The target is a ribonuclease P protein component from Candidatus Berkelbacteria, and the surface our antibody Fv covers is mostly loops, with plenty of exposed backbone, plus the ends of nearby helices. Every structure and binding outcome here is a computed prediction, with no assay behind it.

Target (possibly one domain of the protein): MLKNIHRLRKSREIQRVFQKGKQTRSQNFIIRYLPSRNQVSRFAFVVGTKVDKRATRRNALKRQMREVVRKNLEKVPAGFDIIIIGNKIPNWPIEQKKIVDELGKLLLSLH

Starting design: VH: QVQLQQPGAELVKPGASVKLSCKASGYIGRSTGMHWVKQRPGHGLEWIGEIFLFYDRINYNEKIQKKATLTADKSSSTAFMQLSSLTSEDSAVYYCARLNYVTMTAVWGAGTTVTVSS VL: DILLTQSPAILSVSPGERVSFSCRASQSVYDLLHWYQQRTNGSPRLLIKYTTELASGIPSRFSGSGSGTDFTLSINSVESEDIANYYCQQGLIYPPTFGSGTKLEIK

Antibody residues are marked HC (heavy chain) or LC (light chain) and numbered sequentially along each chain, without an antibody numbering scheme. Unmarked residues belong to the target.

At the start, the HC covers the target's L73 to F80 stretch and reaches L108 and L110. CDR-L3 runs along the R37 to Q39 loop, while LC L32 and LC Y50 touch I5. Each mutant is made from the working design, the best so far, and compared with it.

## Mutant 1: LC Y94F

Does LC Y94F gain or lose affinity for the target?

Result: It is predicted to lose affinity. Phenylalanine keeps this CDR-L3 position's backbone hydrogen bonding with R37 and its contacts with N38 and Q39, so the local picture doesn't explain the drop. Farther off, HC S31 gains a bond to the E74 backbone, while HC R30 loses P77 and HC Y55 its bond to A78.

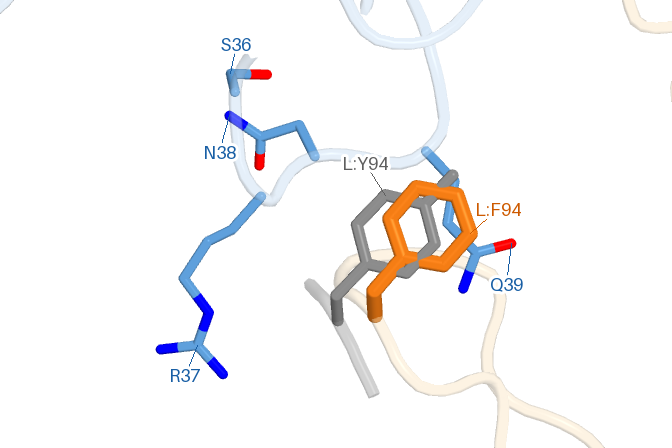
LC Y94F beside target S36 to Q39, with the old side chain gray, the new one orange and target residues blue. These views use one predicted model apiece and draw its polar contacts as dashes; the text goes by what most predictions agree on, which may be fewer bonds.

## Mutant 2: LC P96Y

Would LC P96Y help or hurt the interaction?

Result: It is predicted to hurt badly. The proline rests against Q39, and with tyrosine no reliable complex emerges. A large aromatic ring may not fit here, or may reshape CDR-L3.

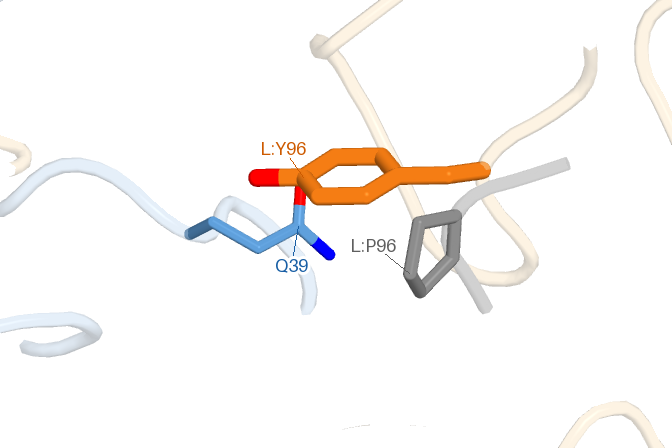
LC P96Y beside target Q39.

## Mutant 3: HC R30Y, S31F and R57Y

Do HC R30Y, HC S31F and HC R57Y strengthen binding?

Result: No, predicted binding stays about the same. The antibody docks differently, though. The arginines' hydrogen bonds to the backbone of K75, L110, S36 and G79 give way to aromatic packing. HC Y30 meets K22 and Y33, HC F31 trades E74 for a patch including P77 and F80, and HC Y57 lies against P35 and S36. The working design stays.

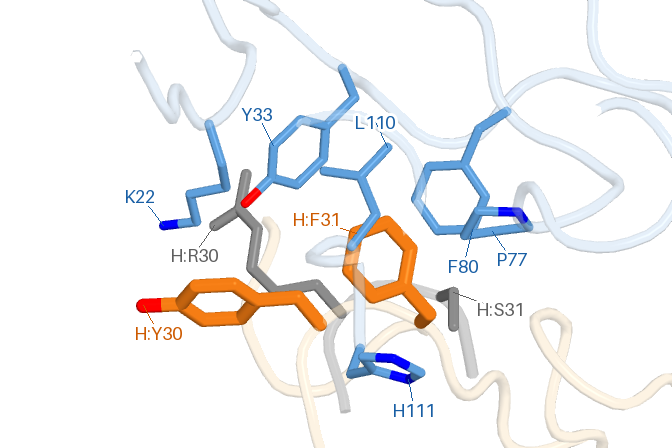
HC R30Y and S31F near target K22, Y33, P77 and F80, with the old binder laid onto the new pose.

## Mutant 4: HC Y55F and R57E, LC L92F

Is binding gained or reduced with HC Y55F, HC R57E and LC L92F?

Result: Sharply reduced in the prediction, which finds no dependable pose. HC Y55 had donated a hydrogen bond to the A78 backbone, and HC R57 to that of S36 and G79. Neither replacement side chain can do so, a plausible cause, though LC L92F beside Q39 may contribute.

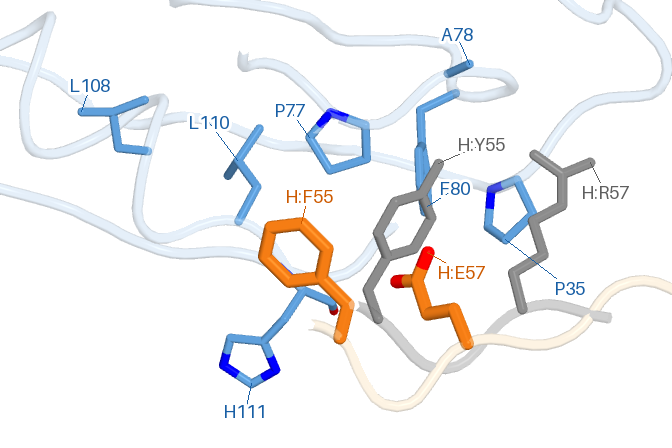
HC R57E and Y55F near target P35, P77, A78 and F80.

## Mutant 5: HC Y101H

Does HC Y101H gain or lose affinity?

Result: It gains predicted affinity and joins the working design. In CDR-H3, histidine touches Q39 and A78 just as tyrosine did. HC Y55 picks up L110, while HC R30 loses P77 and its bonds to K75 and L110. The smaller ring may fit more comfortably, but the contacts offer no clear explanation.

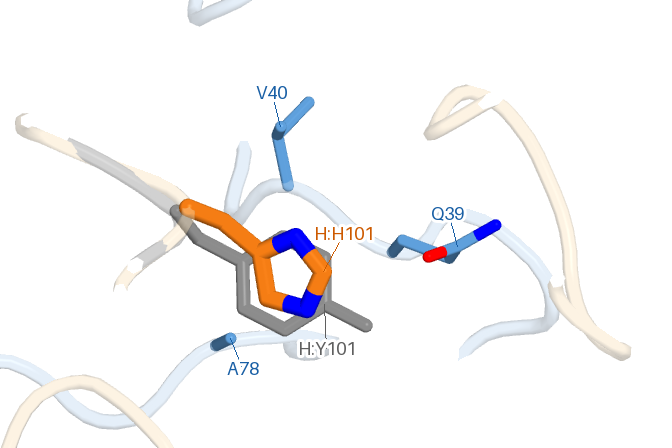
HC Y101H beside target Q39, V40 and A78.

## Mutant 6: HC F52W

Would HC F52W help or hurt?

Result: Hurt, according to the prediction. Phenylalanine sits against A78, which tryptophan only grazes. Its CDR-H2 neighbors suffer too: HC Y55 loses L110, and HC R57 loses P35 and its bond to S36. The larger ring probably nudges the loop out of place.

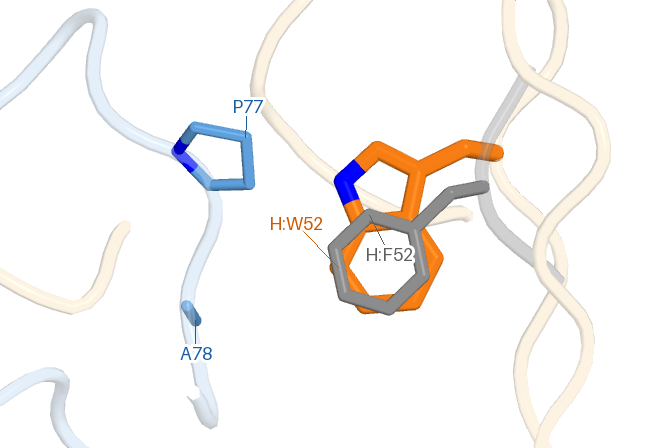
HC F52W beside target P77 and A78.

## Mutant 7: HC Y55I, LC D31R and Y94E

Do HC Y55I, LC D31R and LC Y94E strengthen binding?

Result: No, predicted binding gets much weaker, with no trustworthy pose. HC Y55 had bonded to the K75 backbone and covered P77, L110 and H111, while LC Y94 lay along R37 to Q39. LC D31 only brushed I5. Removing an aromatic ring from each patch is a likely cause, but the effects can't be separated.

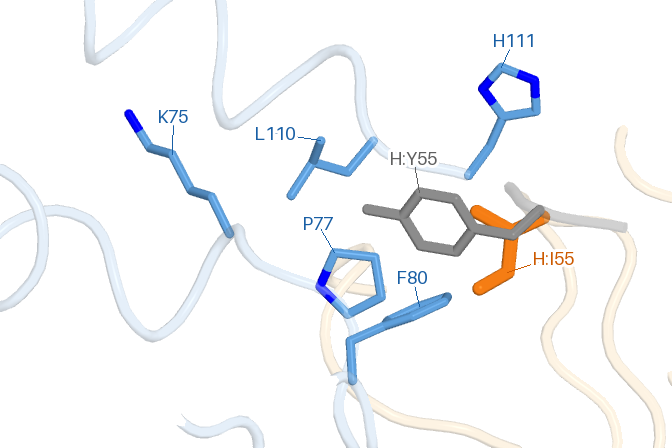
HC Y55I near target K75, P77, L110 and H111.

## Mutant 8: HC R57I

Is binding gained or reduced with HC R57I?

Result: Greatly reduced in the model, and the docking becomes uncertain. Arginine lies against P35, G79 and F80 and hydrogen-bonds to the backbone of S36, A78 and G79. Isoleucine has neither the reach nor the donor groups, which suggests that bridging these target loops matters.

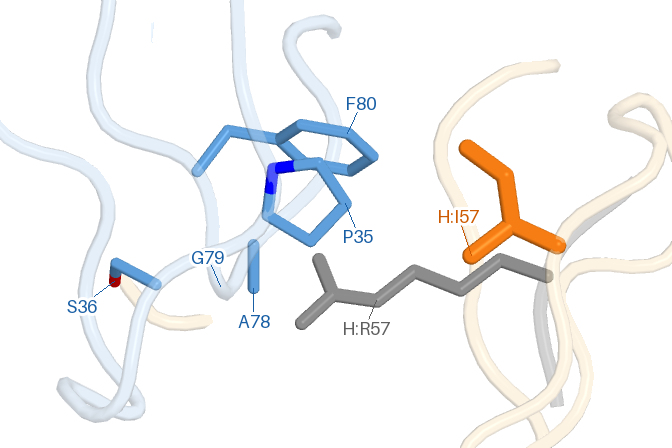
HC R57I near target P35, S36 and A78 to F80.

## Mutant 9: HC S31F and Y55Q, LC Q90T

Do HC S31F, HC Y55Q and LC Q90T gain or lose affinity?

Result: Together they lose predicted affinity. HC F31 trades the serine's backbone bond with E74 for contact with K75 to P77. HC Q55 merely skims P77, LC T90 drops a backbone bond to Q39, and HC R57 loses its bonds to S36 and G79. A new salt bridge between LC D31 and K3 apparently can't compensate.

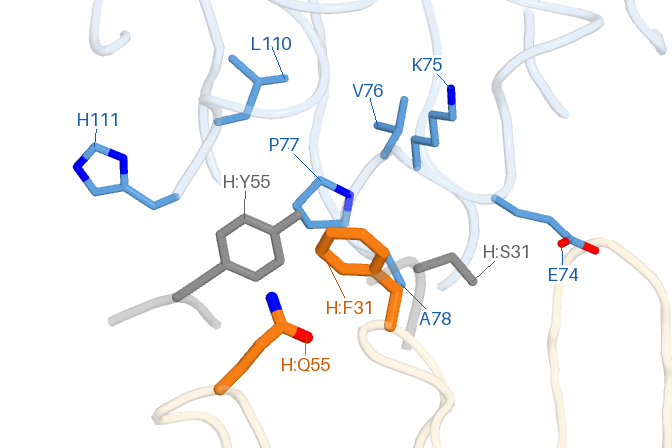
HC S31F and Y55Q near target E74 to A78.

## Mutant 10: HC Y27W and Y55S, LC Q90R

Would HC Y27W, HC Y55S and LC Q90R help or hurt?

Result: They are expected to hurt a great deal, and no convincing complex forms. HC Y27 had no lasting target contact, and LC Q90 had a backbone bond to Q39. Serine is probably too small to replace HC Y55 over P77, L110 and H111, though any of the mutations could be responsible.

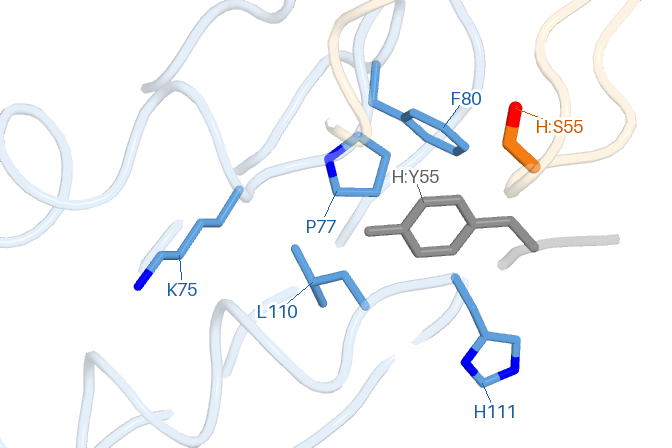
HC Y55S near target K75, P77, L110 and H111.

## Mutant 11: HC R30K, LC L92Y and P96S

Do HC R30K, LC L92Y and LC P96S strengthen binding?

Result: Yes, predicted binding strengthens, and all three carry forward. In CDR-H1, the arginine had only fleeting contact with E74 and L108. Lysine lies against K75 and P77 and bonds to the backbone of L108 and L110, plausibly because its amine suits carbonyls exposed at a helix end. LC Y92 keeps the backbone bond with Q39, which LC S96 hardly reaches. HC N100 also gains a bond to E74, and HC Y55 one to A78. No mutation can take sole credit.

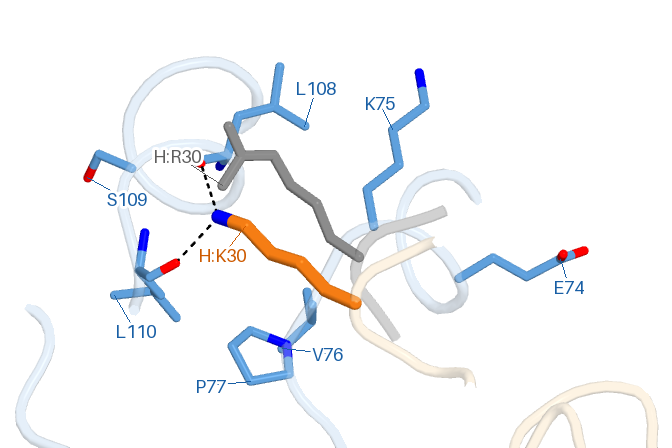
HC R30K near target K75, P77, L108 and L110.

## Mutant 12: LC G91Y, Y94V and S96Q

Is binding gained or reduced with LC G91Y, LC Y94V and LC S96Q?

Result: Heavily reduced, the model predicts. LC Y91 and LC Q96 press on Q39 where their predecessors only brushed it, and HC E50 bonds to it too. But LC V94 loses packing against R37, and LC I93 loses N38 and its backbone bond to Q39. Crowding Q39 may distort the fit of CDR-L3.

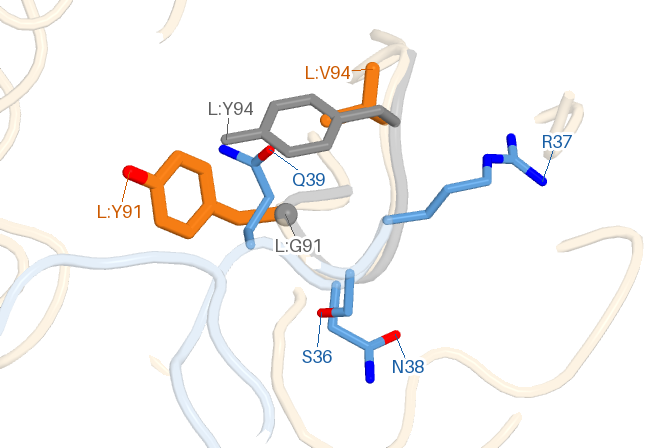
LC Y94V and G91Y beside target S36 to Q39.

## Mutant 13: HC S31A

Does HC S31A gain or lose affinity?

Result: Neither; predicted affinity is conserved, and serine stays. Alanine still touches E74 but gives up the hydrogen bond to its backbone, so the hydroxyl seems dispensable.

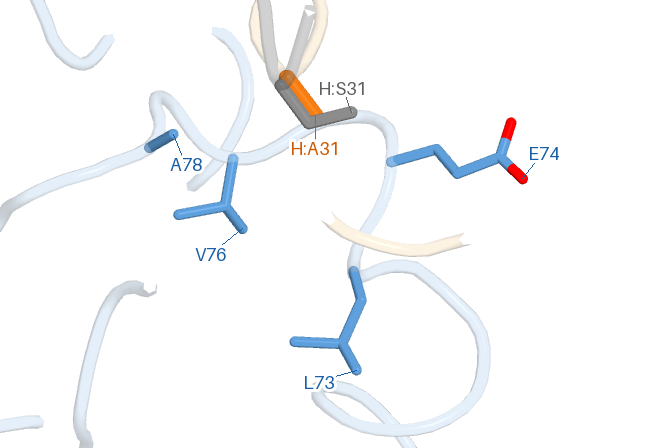
HC S31A near target L73, E74, V76 and A78.

## Mutant 14: HC S31R

Would HC S31R help or hurt?

Result: It is predicted to hurt. Arginine leaves E74, stretches along K75 to P77 and bonds to the backbone of K75, L108 and L110. That is HC K30's territory, and the lysine loses K75, P77 and its bond to L108. The two positive side chains appear to compete for one site.

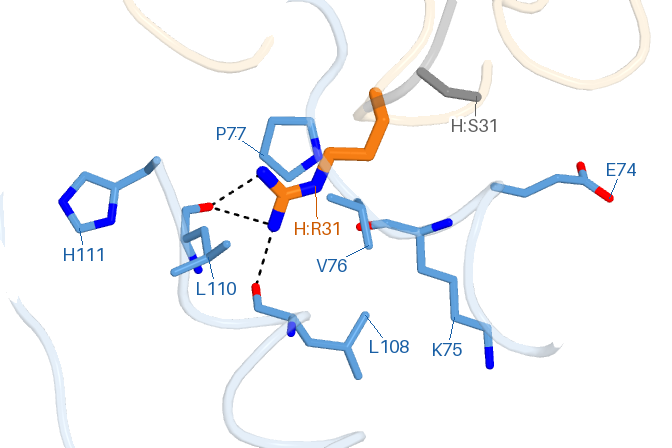
HC S31R near target E74 to P77, L108 and L110.

## Mutant 15: HC T103Y

Does HC T103Y strengthen binding?

Result: No, modelled binding gets weaker. Threonine and tyrosine both touch E74, so the ring finds no new partner, while HC K30 loses K75 and P77. The extra bulk in CDR-H3 may shift the HC against the target.

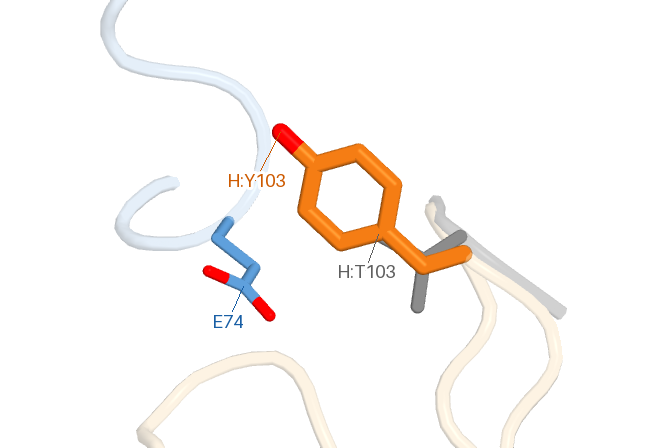
HC T103Y beside target E74.

## Mutant 16: HC G29N, LC G91L and I93L

Is binding gained or reduced with HC G29N, LC G91L and LC I93L?

Result: Gained, in the prediction, and all three enter the working design. HC N29 reaches E74, where glycine made no lasting contact. LC L91 stays at the fringe of Q39, and LC L93 keeps isoleucine's contacts with R37 to Q39. Elsewhere, HC H101 gains Q39 and LC Y94 gains N38, while HC T103 leaves E74. The fit may be snugger, but no mutation is tested alone.

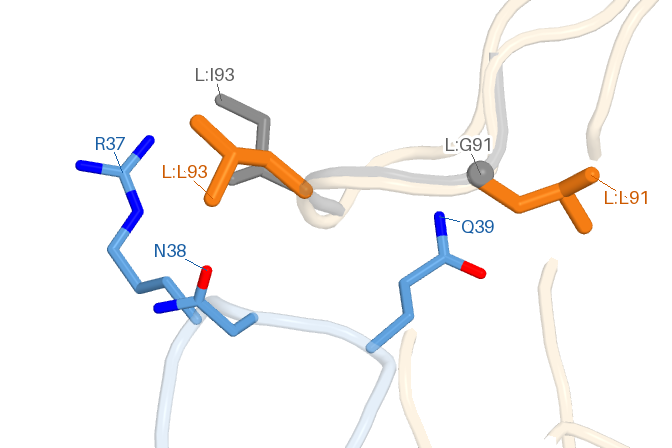
LC I93L and G91L beside target R37, N38 and Q39.

## Mutant 17: HC R57I, LC Y92R and L93K

Do HC R57I, LC Y92R and LC L93K gain or lose affinity?

Result: They lose a lot of predicted affinity. HC I57 touches F80 but lacks arginine's bonds to S36 and G79. Both LC positions keep their backbone bonds to Q39, yet LC K93 abandons R37 and N38, and the salt bridge from LC E53 to K3 disappears. HC R57I was costly alone, and positive charge near R37 may add to the damage.

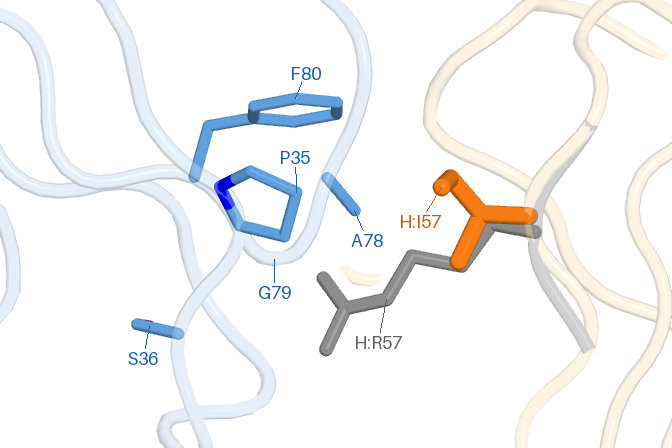
HC R57I near target P35, S36 and A78 to F80.

## What this target wants

The best design is mutant 16, predicted to bind far better than the start, with a confidently modelled interface. It carries HC G29N, R30K and Y101H, and LC G91L, L92Y, I93L and P96S.

Final design: VH: QVQLQQPGAELVKPGASVKLSCKASGYINKSTGMHWVKQRPGHGLEWIGEIFLFYDRINYNEKIQKKATLTADKSSSTAFMQLSSLTSEDSAVYYCARLNHVTMTAVWGAGTTVTVSS VL: DILLTQSPAILSVSPGERVSFSCRASQSVYDLLHWYQQRTNGSPRLLIKYTTELASGIPSRFSGSGSGTDFTLSINSVESEDIANYYCQQLYLYPSTFGSGTKLEIK

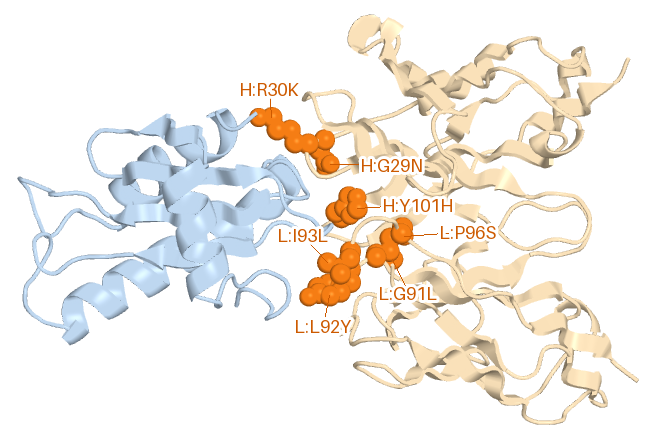
The final complex, with the target pale blue, the binder pale orange and side chains that differ from the start as orange spheres.

The predictions favor long hydrogen-bond donors aimed at exposed target backbone: arginine at HC 57 for S36 and G79, and lysine at HC 30 for L108 and L110. Around P77 and A78 they favor phenylalanine at HC 52, histidine at HC 101 and tyrosine at HC 55, although that tyrosine is only ever replaced alongside other mutations. Beside E74, a small serine or alanine suits HC 31.

On the LC, they favor keeping the backbone of positions 92 to 94 bonded along R37 to Q39, with a nonpolar side chain at 93, tyrosine at 94 and a small residue at 96. LC L32 and LC Y50 cover I5, and LC E53 pairs with K3.

They disfavor larger rings at HC 52, HC 103 and LC 96, a competing arginine at HC 31, and isoleucine at HC 57. On this surface, a new contact seems worth little if it displaces a neighbor's hold on the target.